Designing a nanobody against a Pseudomonas colicin D immunity protein domain-containing protein

Target sequence: MTIDNLIEHLDRFVSGSNISVQWAKDTETLLDEIEENEGFGKFENLFDELQEKLSLYRPGGGDHLIDEFEMKLFCLRVVSALLEER

Starting nanobody, numbered sequentially like the target: QVQLQESGGGLVQPGGSLRLSCAASGFSISRDIMSWVRQAPGEGREWVSSIIIASSIIYYADSVKGRFTIARDNVKNTLYLLMDSLKSDDTAVYYCARSYEVGSVYKISWGQGTQVTVSS

Computed backbone of the complex, before any changes:
Amino acid sequence: MTIDNLIEHLDRFVSGSNISVQWAKDTETLLDEIEENEGFGKFENLFDELQEKLSLYRPGGGDHLIDEFEMKLFCLRVVSALLEER
Amino acid sequence: QVQLQESGGGLVQPGGSLRLSCAASGFSISRDIMSWVRQAPGEGREWVSSIIIASSIIYYADSVKGRFTIARDNVKNTLYLLMDSLKSDDTAVYYCARSYEVGSVYKISWGQGTQVTVSS
Repeated sequence: MTIDNLIEHLDRFVSGSNISVQWAKDTETLLDEIEENEGFGKFENLFDELQEKLSLYRPGGGDHLIDEFEMKLFCLRVVSALLEER
Repeated sequence: QVQLQESGGGLVQPGGSLRLSCAASGFSISRDIMSWVRQAPGEGREWVSSIIIASSIIYYADSVKGRFTIARDNVKNTLYLLMDSLKSDDTAVYYCARSYEVGSVYKISWGQGTQVTVSS
């Protein structure tokens, strides 16, 4: 899995209707695969923050949790940062 | 203080068009992620569209793709949402949102909203 695959995965979440917790679990798996294959490199802090947000993500939100809207905005921040470093 | 002020909402017939504006003050939008978000009465917030200003990459929710266009004017420091082929489901208060970083801290600023009503 590559960073370009991560970007595509995040883009689909932002634009689409699949807001399930399974999406967050799939994203954590994708990040684990990236780390195992090549490490996070210069994106270590960014991906650590993404992992933290994913762990707090719940559709509908809750106390100390983030909802699908906040998660979409955060994914756009991640995509923006990844694109700047190309 | 950073402020976002939306305008251009109103009453429109189904199939009609509106242009929303979001005037920004206290900052330049040229390096931010700018978004349109809507909320119908009694419902949660729904993300509509965003632009990553520095790269001009644009995203739309599937529900509005092909009908809505996000645009910017860096000289006027203004974000626009051009809405065509409006449906009753588009009725909502529309908010402009600014996403930015201060140091390592991610922040979101919100406008006060503008009402869009599509009468059936």

Every structure and every effect on binding here is a computational prediction, not a measurement.

1. Q: Binder I52 rests on target S80, binder I53 has no steady partner, and binder Y106 lies against target R77. If I introduce I52L+I53V+Y106F, does binding go down? A: No, predicted binding goes up, and this becomes the reference, the design that later substitutions build on. L52 touches target L76 and S80, V53 grazes S80 and E84, and F106 covers L73, F74 and R77. Losing the hydroxyl may suit that largely hydrophobic patch, though no substitution is tested alone.

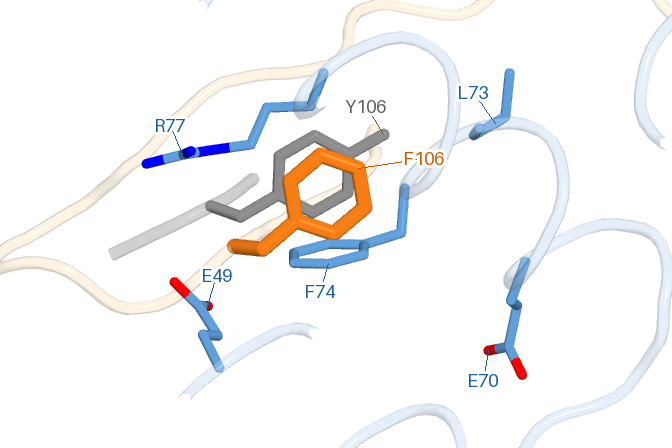
Y106F near target L73, F74 and R77, with the old side chain gray, the new one orange and target residues blue. Dashes in these pictures mark polar contacts in a single prediction; the text follows the consensus of the predictions, so the two can differ.

2. Q: Binder L52 touches target L76 and S80, and binder F106 covers target L73, F74 and R77. What does L52Y+F106W do to binding? A: It greatly impairs predicted binding, so the reference stays. No reliable bound arrangement emerges, perhaps because one or both larger side chains cannot fit.

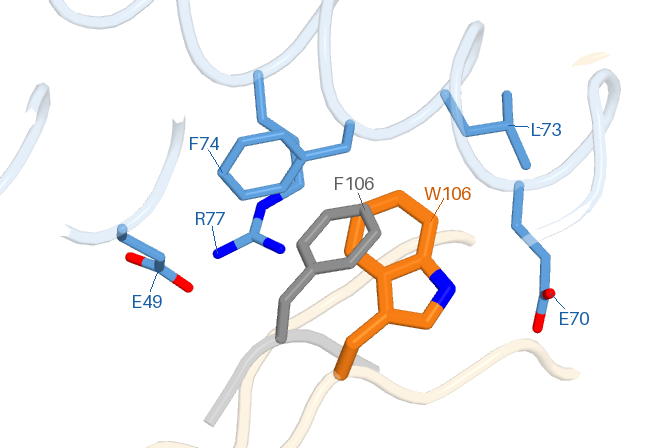
F106W near target L73, F74 and R77.

3. Q: Binder S55 in CDR2 has no steady contact, while S99 in CDR3 grazes target L73. Is the S55G+S99L version a better binder than the reference? A: Yes, it is predicted to be better and becomes the reference. G55 still has no partner, but L99 settles against target L73. Binder W47 gains target L73 as binder I108 loosens from it, and binder S50 gains target L76. Hydrophobic packing by the new leucine is a plausible cause, though G55 may contribute.

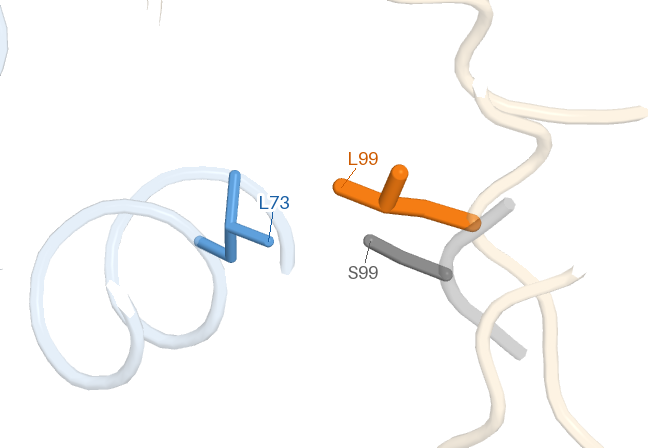
S99L beside target L73.

4. Q: Binder I33 in CDR1 rests on target S80. Does I33V compromise binding? A: Yes, predicted binding is compromised, and I33 stays. Valine, one carbon smaller, only brushes S80. That looser fit probably outweighs a new contact between binder W110 and target L73.

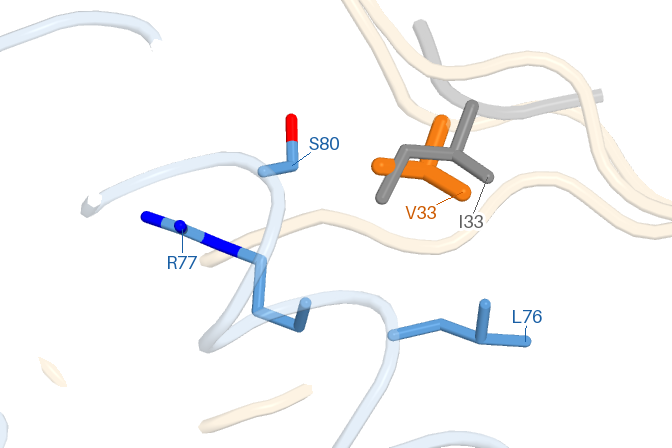
I33V near target L76, R77 and S80.

5. Q: In the binder's CDR2, A54 sits against target L83 and I57 grazes it. If I introduce A54Y+I57W, does binding go down? A: Yes, it is predicted to drop, so neither is kept. W57 lies against L83, but Y54 has no steady contact, and binder F106 loses target F74. The two bulky side chains may shift how the binder sits.

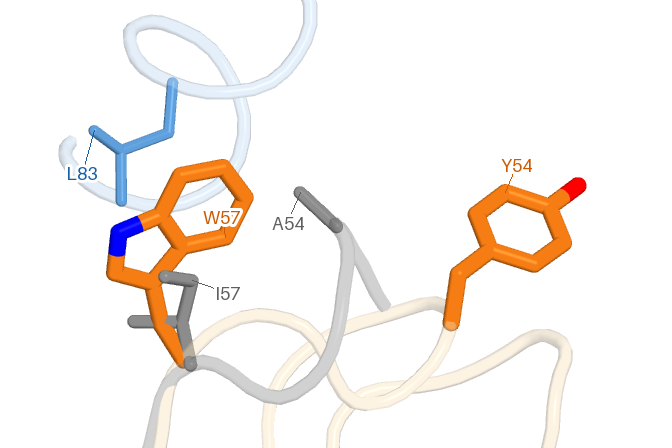
A54Y+I57W near target L83, with the old binder laid onto the new pose.

6. Q: Binder I33 touches target S80, and binder F106 spans target L73, F74 and R77. What does I33V+F106M do to binding? A: It severely impairs modelled binding and is discarded. V33 only skims target S80, and M106 keeps L73 and R77 but misses F74. Binder W47 loses target L73, while binder L52 gains target V79. The loss exceeds that from I33V alone, suggesting that flexible methionine is a poor substitute for the flat ring.

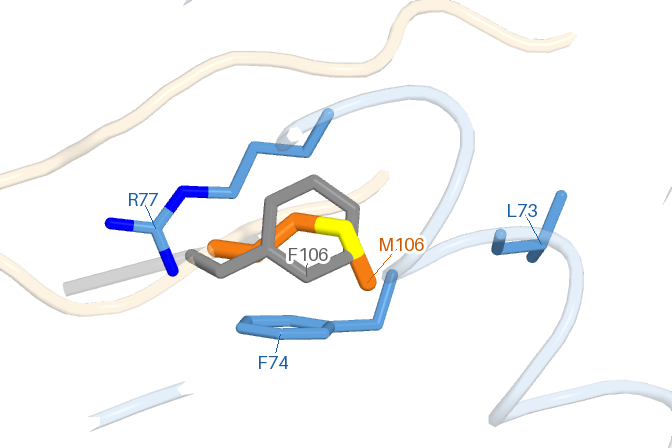
F106M beside target L73, F74 and R77.

7. Q: Binder L52 rests on target S80, and binder I57 brushes target L83. Could you check whether L52R+I57M makes a better binder? A: It is predicted to be a far poorer binder, so the reference stands. The complex cannot be placed with confidence. A long, charged arginine may be unwelcome where leucine fits, though methionine could share the blame.

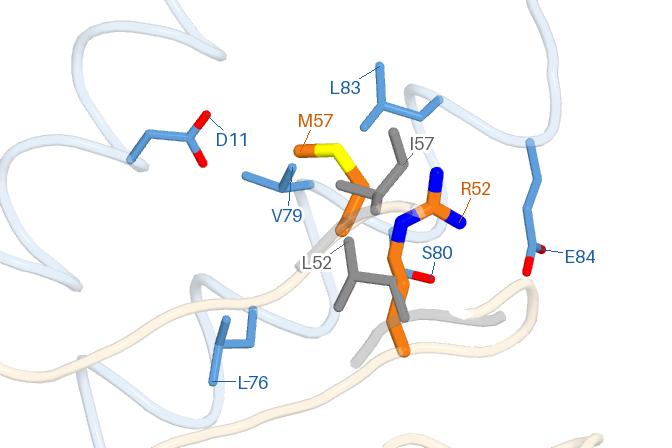
L52R+I57M near target L76, V79, S80 and L83.

8. Q: Binder I108 in CDR3 lightly touches target L73. Does I108V compromise binding? A: It doesn't; it strengthens predicted binding and joins the reference. V108 still only grazes L73, while binder L99 gains target L76 and binder W47 loses target L73. The smaller residue may let the loop settle, but its own contacts do not explain the gain.

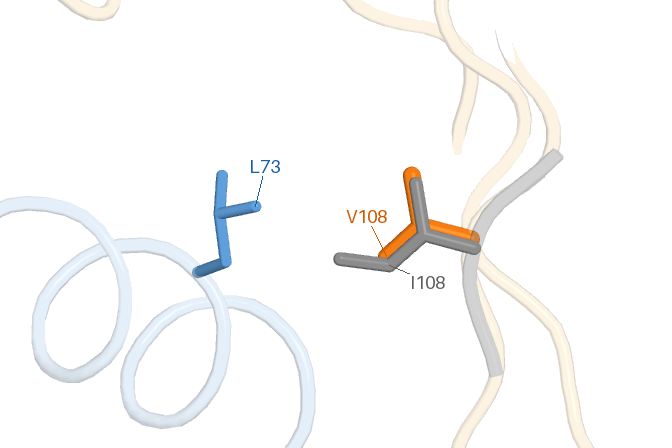
I108V near target L73.

9. Q: Binder V53 touches target E84, binder E101 forms a salt bridge with target R77, and binder F106 covers target L73, F74 and R77. If I introduce V53P+E101L+F106Y, does binding go down? A: Yes, predicted binding drops sharply, and none is kept. P53 merely brushes target S80 and E84, L101 touches R77 without the charge pairing, and Y106 misses F74. Binder A54 and L99 lose target L83 and L76, respectively. Proline's rigidity, the restored hydroxyl or the missing bridge could each matter.

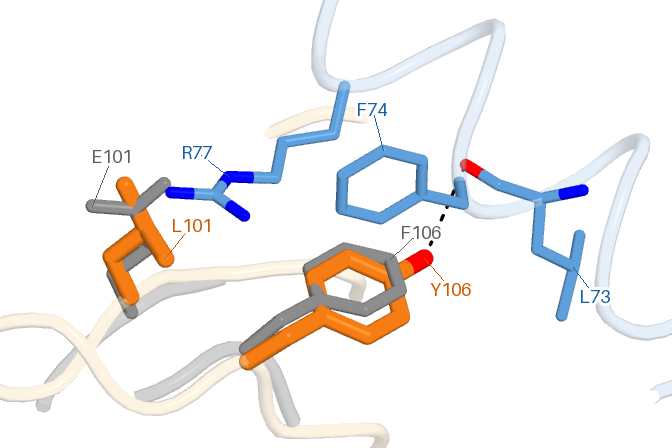
F106Y+E101L near target L73, F74 and R77.

10. Q: Binder L99 lies against target L73 and L76, and binder E101 pairs with target R77. What does L99A+E101L do to binding? A: It greatly impairs predicted binding, and the reference holds. A99 has no steady contact, and L101 touches R77 without a salt bridge. Binder I33 moves from target S80 to L76 and R77, binder R45 pairs with target D67, and binder S50 and A54 lose contacts. Alanine is probably too short to reach the target's leucines, though its effect is not isolated.

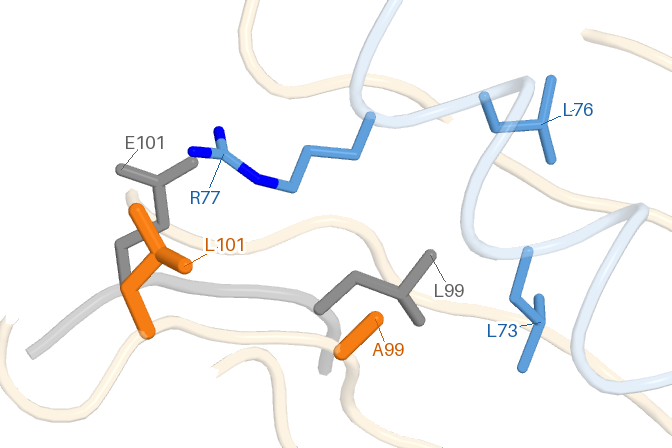
E101L+L99A near target L73, L76 and R77.

11. Q: Binder L52, V53 and I57 touch target S80, E84 and L83, respectively. Is L52P+V53I+I57S a better binder than the reference? A: No, it is predicted to be much poorer and is set aside. There is no dependable structure to inspect. Proline may distort CDR2, and serine offers little hydrophobic surface to target L83.

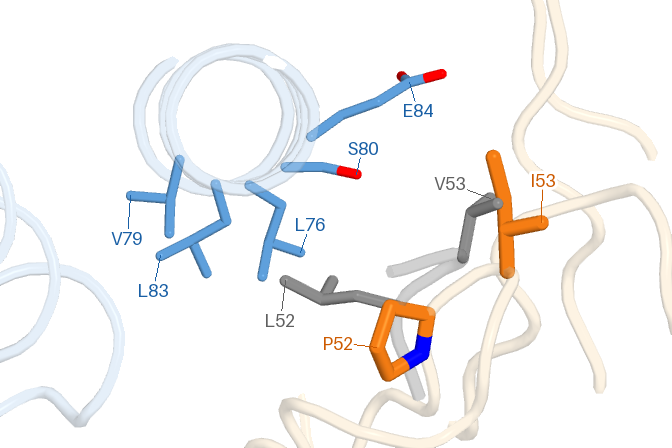
L52P+V53I near target L76, S80, L83 and E84.

12. Q: Binder I33 rests on target S80, while V105 in CDR3 has no steady partner. Does I33V+V105R compromise binding? A: It doesn't; predicted binding strengthens, and both enter the reference. R105 forms salt bridges with target E49 and E52, despite the nearby positive K53, while V33 skims target L76, R77 and S80. Binder S104 and the V53 backbone gain hydrogen bonds to target N45 and S80, respectively, and binder W47 reaches target K72. Binder A54, Y59 and Y60 give up some contact. Since I33V alone is unfavorable in round 4, arginine's charge pairing probably drives the gain.

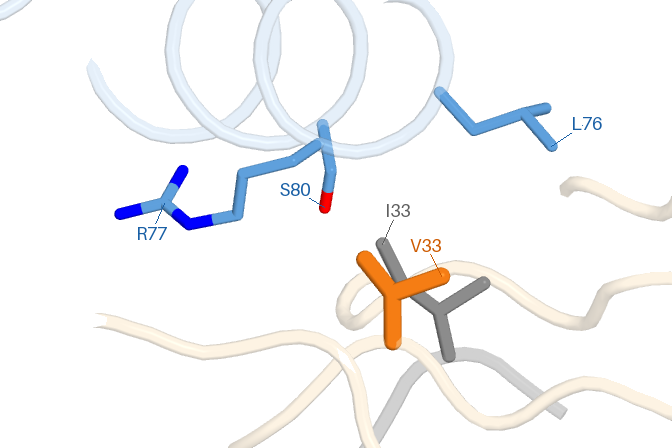
I33V beside target L76, R77 and S80.

13. Q: Binder L52 touches target S80, and binder E101 both lies against target R77 and pairs with its charge. If I introduce L52N+E101D, does binding go down? A: Yes, it is predicted to fall steeply, so neither stays. N52 hardly reaches S80, D101 keeps the bridge but loses the packing, and binder V53 loses its backbone hydrogen bond. The new side chains probably supply too little nonpolar surface.

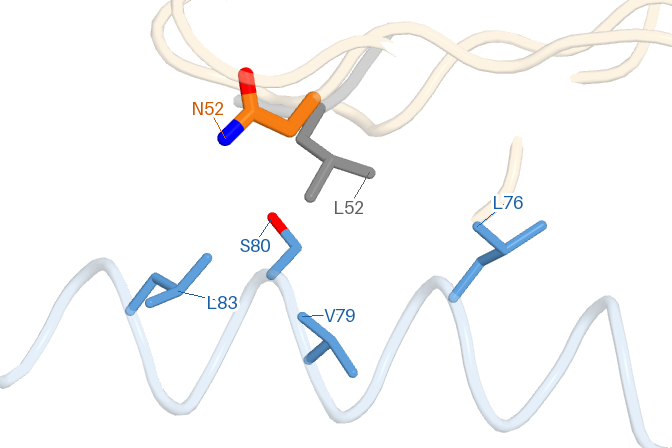
L52N near target L76, V79, S80 and L83.

14. Q: Binder V33 grazes target L76, R77 and S80, and binder L99 sits on target L73. What does V33I+L99F do to binding? A: It strongly impairs computed binding and is dropped. Both positions keep their partners, but the W47, V53 and S104 contacts gained in round 12 vanish, while binder D62 gains a backbone hydrogen bond to target S15. The extra bulk may tilt the binder.

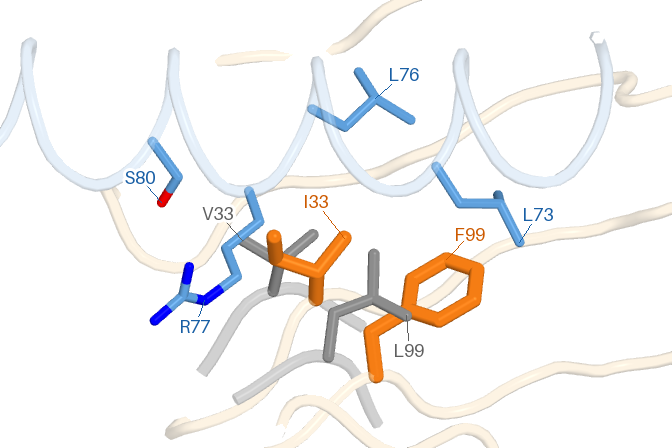
V33I+L99F near target L73, L76, R77 and S80.

15. Q: Binder E101 lies against target R77 in a salt bridge, and neighboring binder V102 has no steady contact. Is E101L+V102E a better binder than the reference? A: Yes, it is predicted to be better, and both are kept. L101 nestles against target L46 and R77, binder V33 closes on R77, and E102 has no steady partner. Hydrophobic packing may repay the lost bridge, while E102 preserves the loop's net charge. The losses in rounds 9 and 10 may therefore reflect the substitutions accompanying E101L, or the different reference.

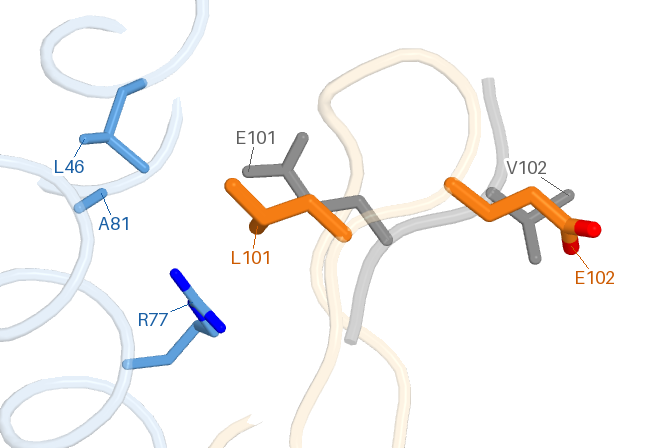
E101L+V102E near target L46, R77 and A81.

16. Q: Binder S50 in CDR2 sits against target L76. Does S50I compromise binding? A: Yes, predicted binding is badly compromised, and serine stays. No trustworthy complex emerges, suggesting too little room for a larger, branched side chain, even beside a hydrophobic partner.

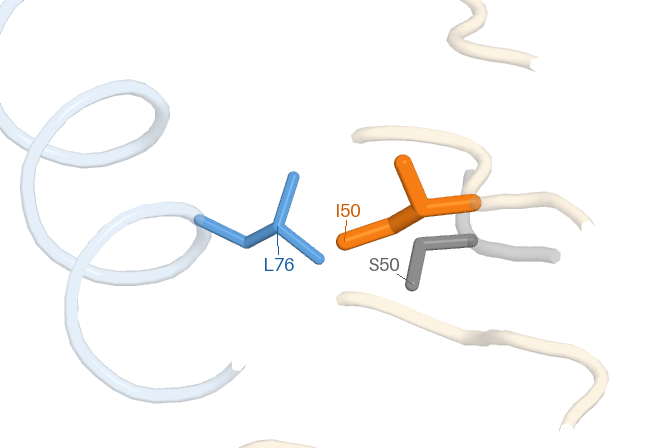
S50I beside target L76.

17. Q: Binder R31 in CDR1 just brushes target R77. If I introduce R31Y, does binding go down? A: No, predicted binding holds about steady, and the reference is unchanged. Y31 also only brushes R77, so this position seems too peripheral for the change to matter.

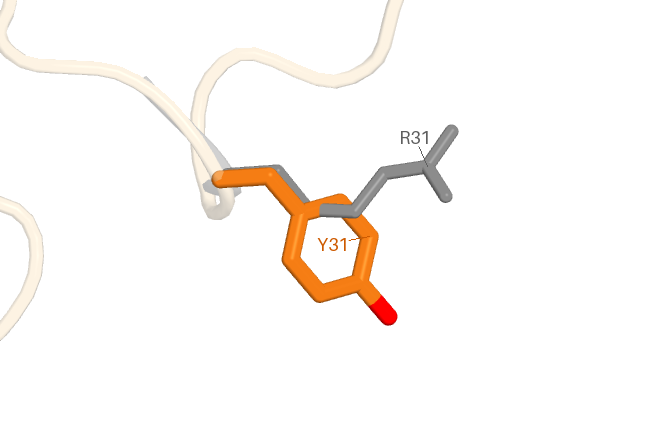
R31Y, with no target residue close enough to be drawn.

The best design comes from round 15. It carries I33V+I52L+I53V+S55G+S99L+E101L+V102E+V105R+Y106F+I108V, has a confidently modelled interface, and is predicted to bind far better than the start.

Final sequence: QVQLQESGGGLVQPGGSLRLSCAASGFSISRDVMSWVRQAPGEGREWVSSILVAGSIIYYADSVKGRFTIARDNVKNTLYLLMDSLKSDDTAVYYCARLYLEGSRFKVSWGQGTQVTVSS

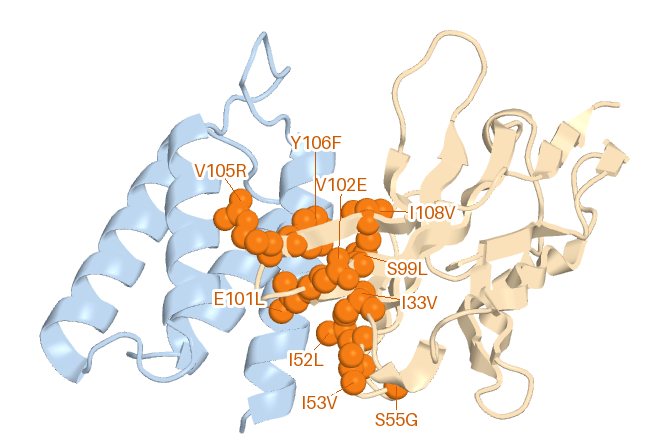
The whole final complex, with the target pale blue, the binder pale orange and side chains that differ from the start as orange spheres.

The predictions favor a binder that covers the target's helical face from F69 to E84 with closely fitting, mostly hydrophobic side chains. Binder framework residues V37, R45, W47 and W110 surround target F69, and binder Y59 hydrogen-bonds to target D11, though none of these is varied here. In CDR3, the favored choices are phenylalanine at 106 against target L73, F74 and R77, leucine at 99 against L73 and L76, leucine at 101 (alongside binder E102) against L46 and R77, and arginine at 105 beside the acidic E49 and E52, with a compact valine at 108. In CDR2, they are a small serine at 50 and aliphatic residues at 52, 53 and 57, facing target S80, E84 and L83.

The predictions disfavor isoleucine at binder position 50. With less certainty, because the substitutions come in groups, they also disfavor aromatic, polar, charged or proline residues at 52, large rings at 54 and 57, alanine or phenylalanine at 99, and replacing F106.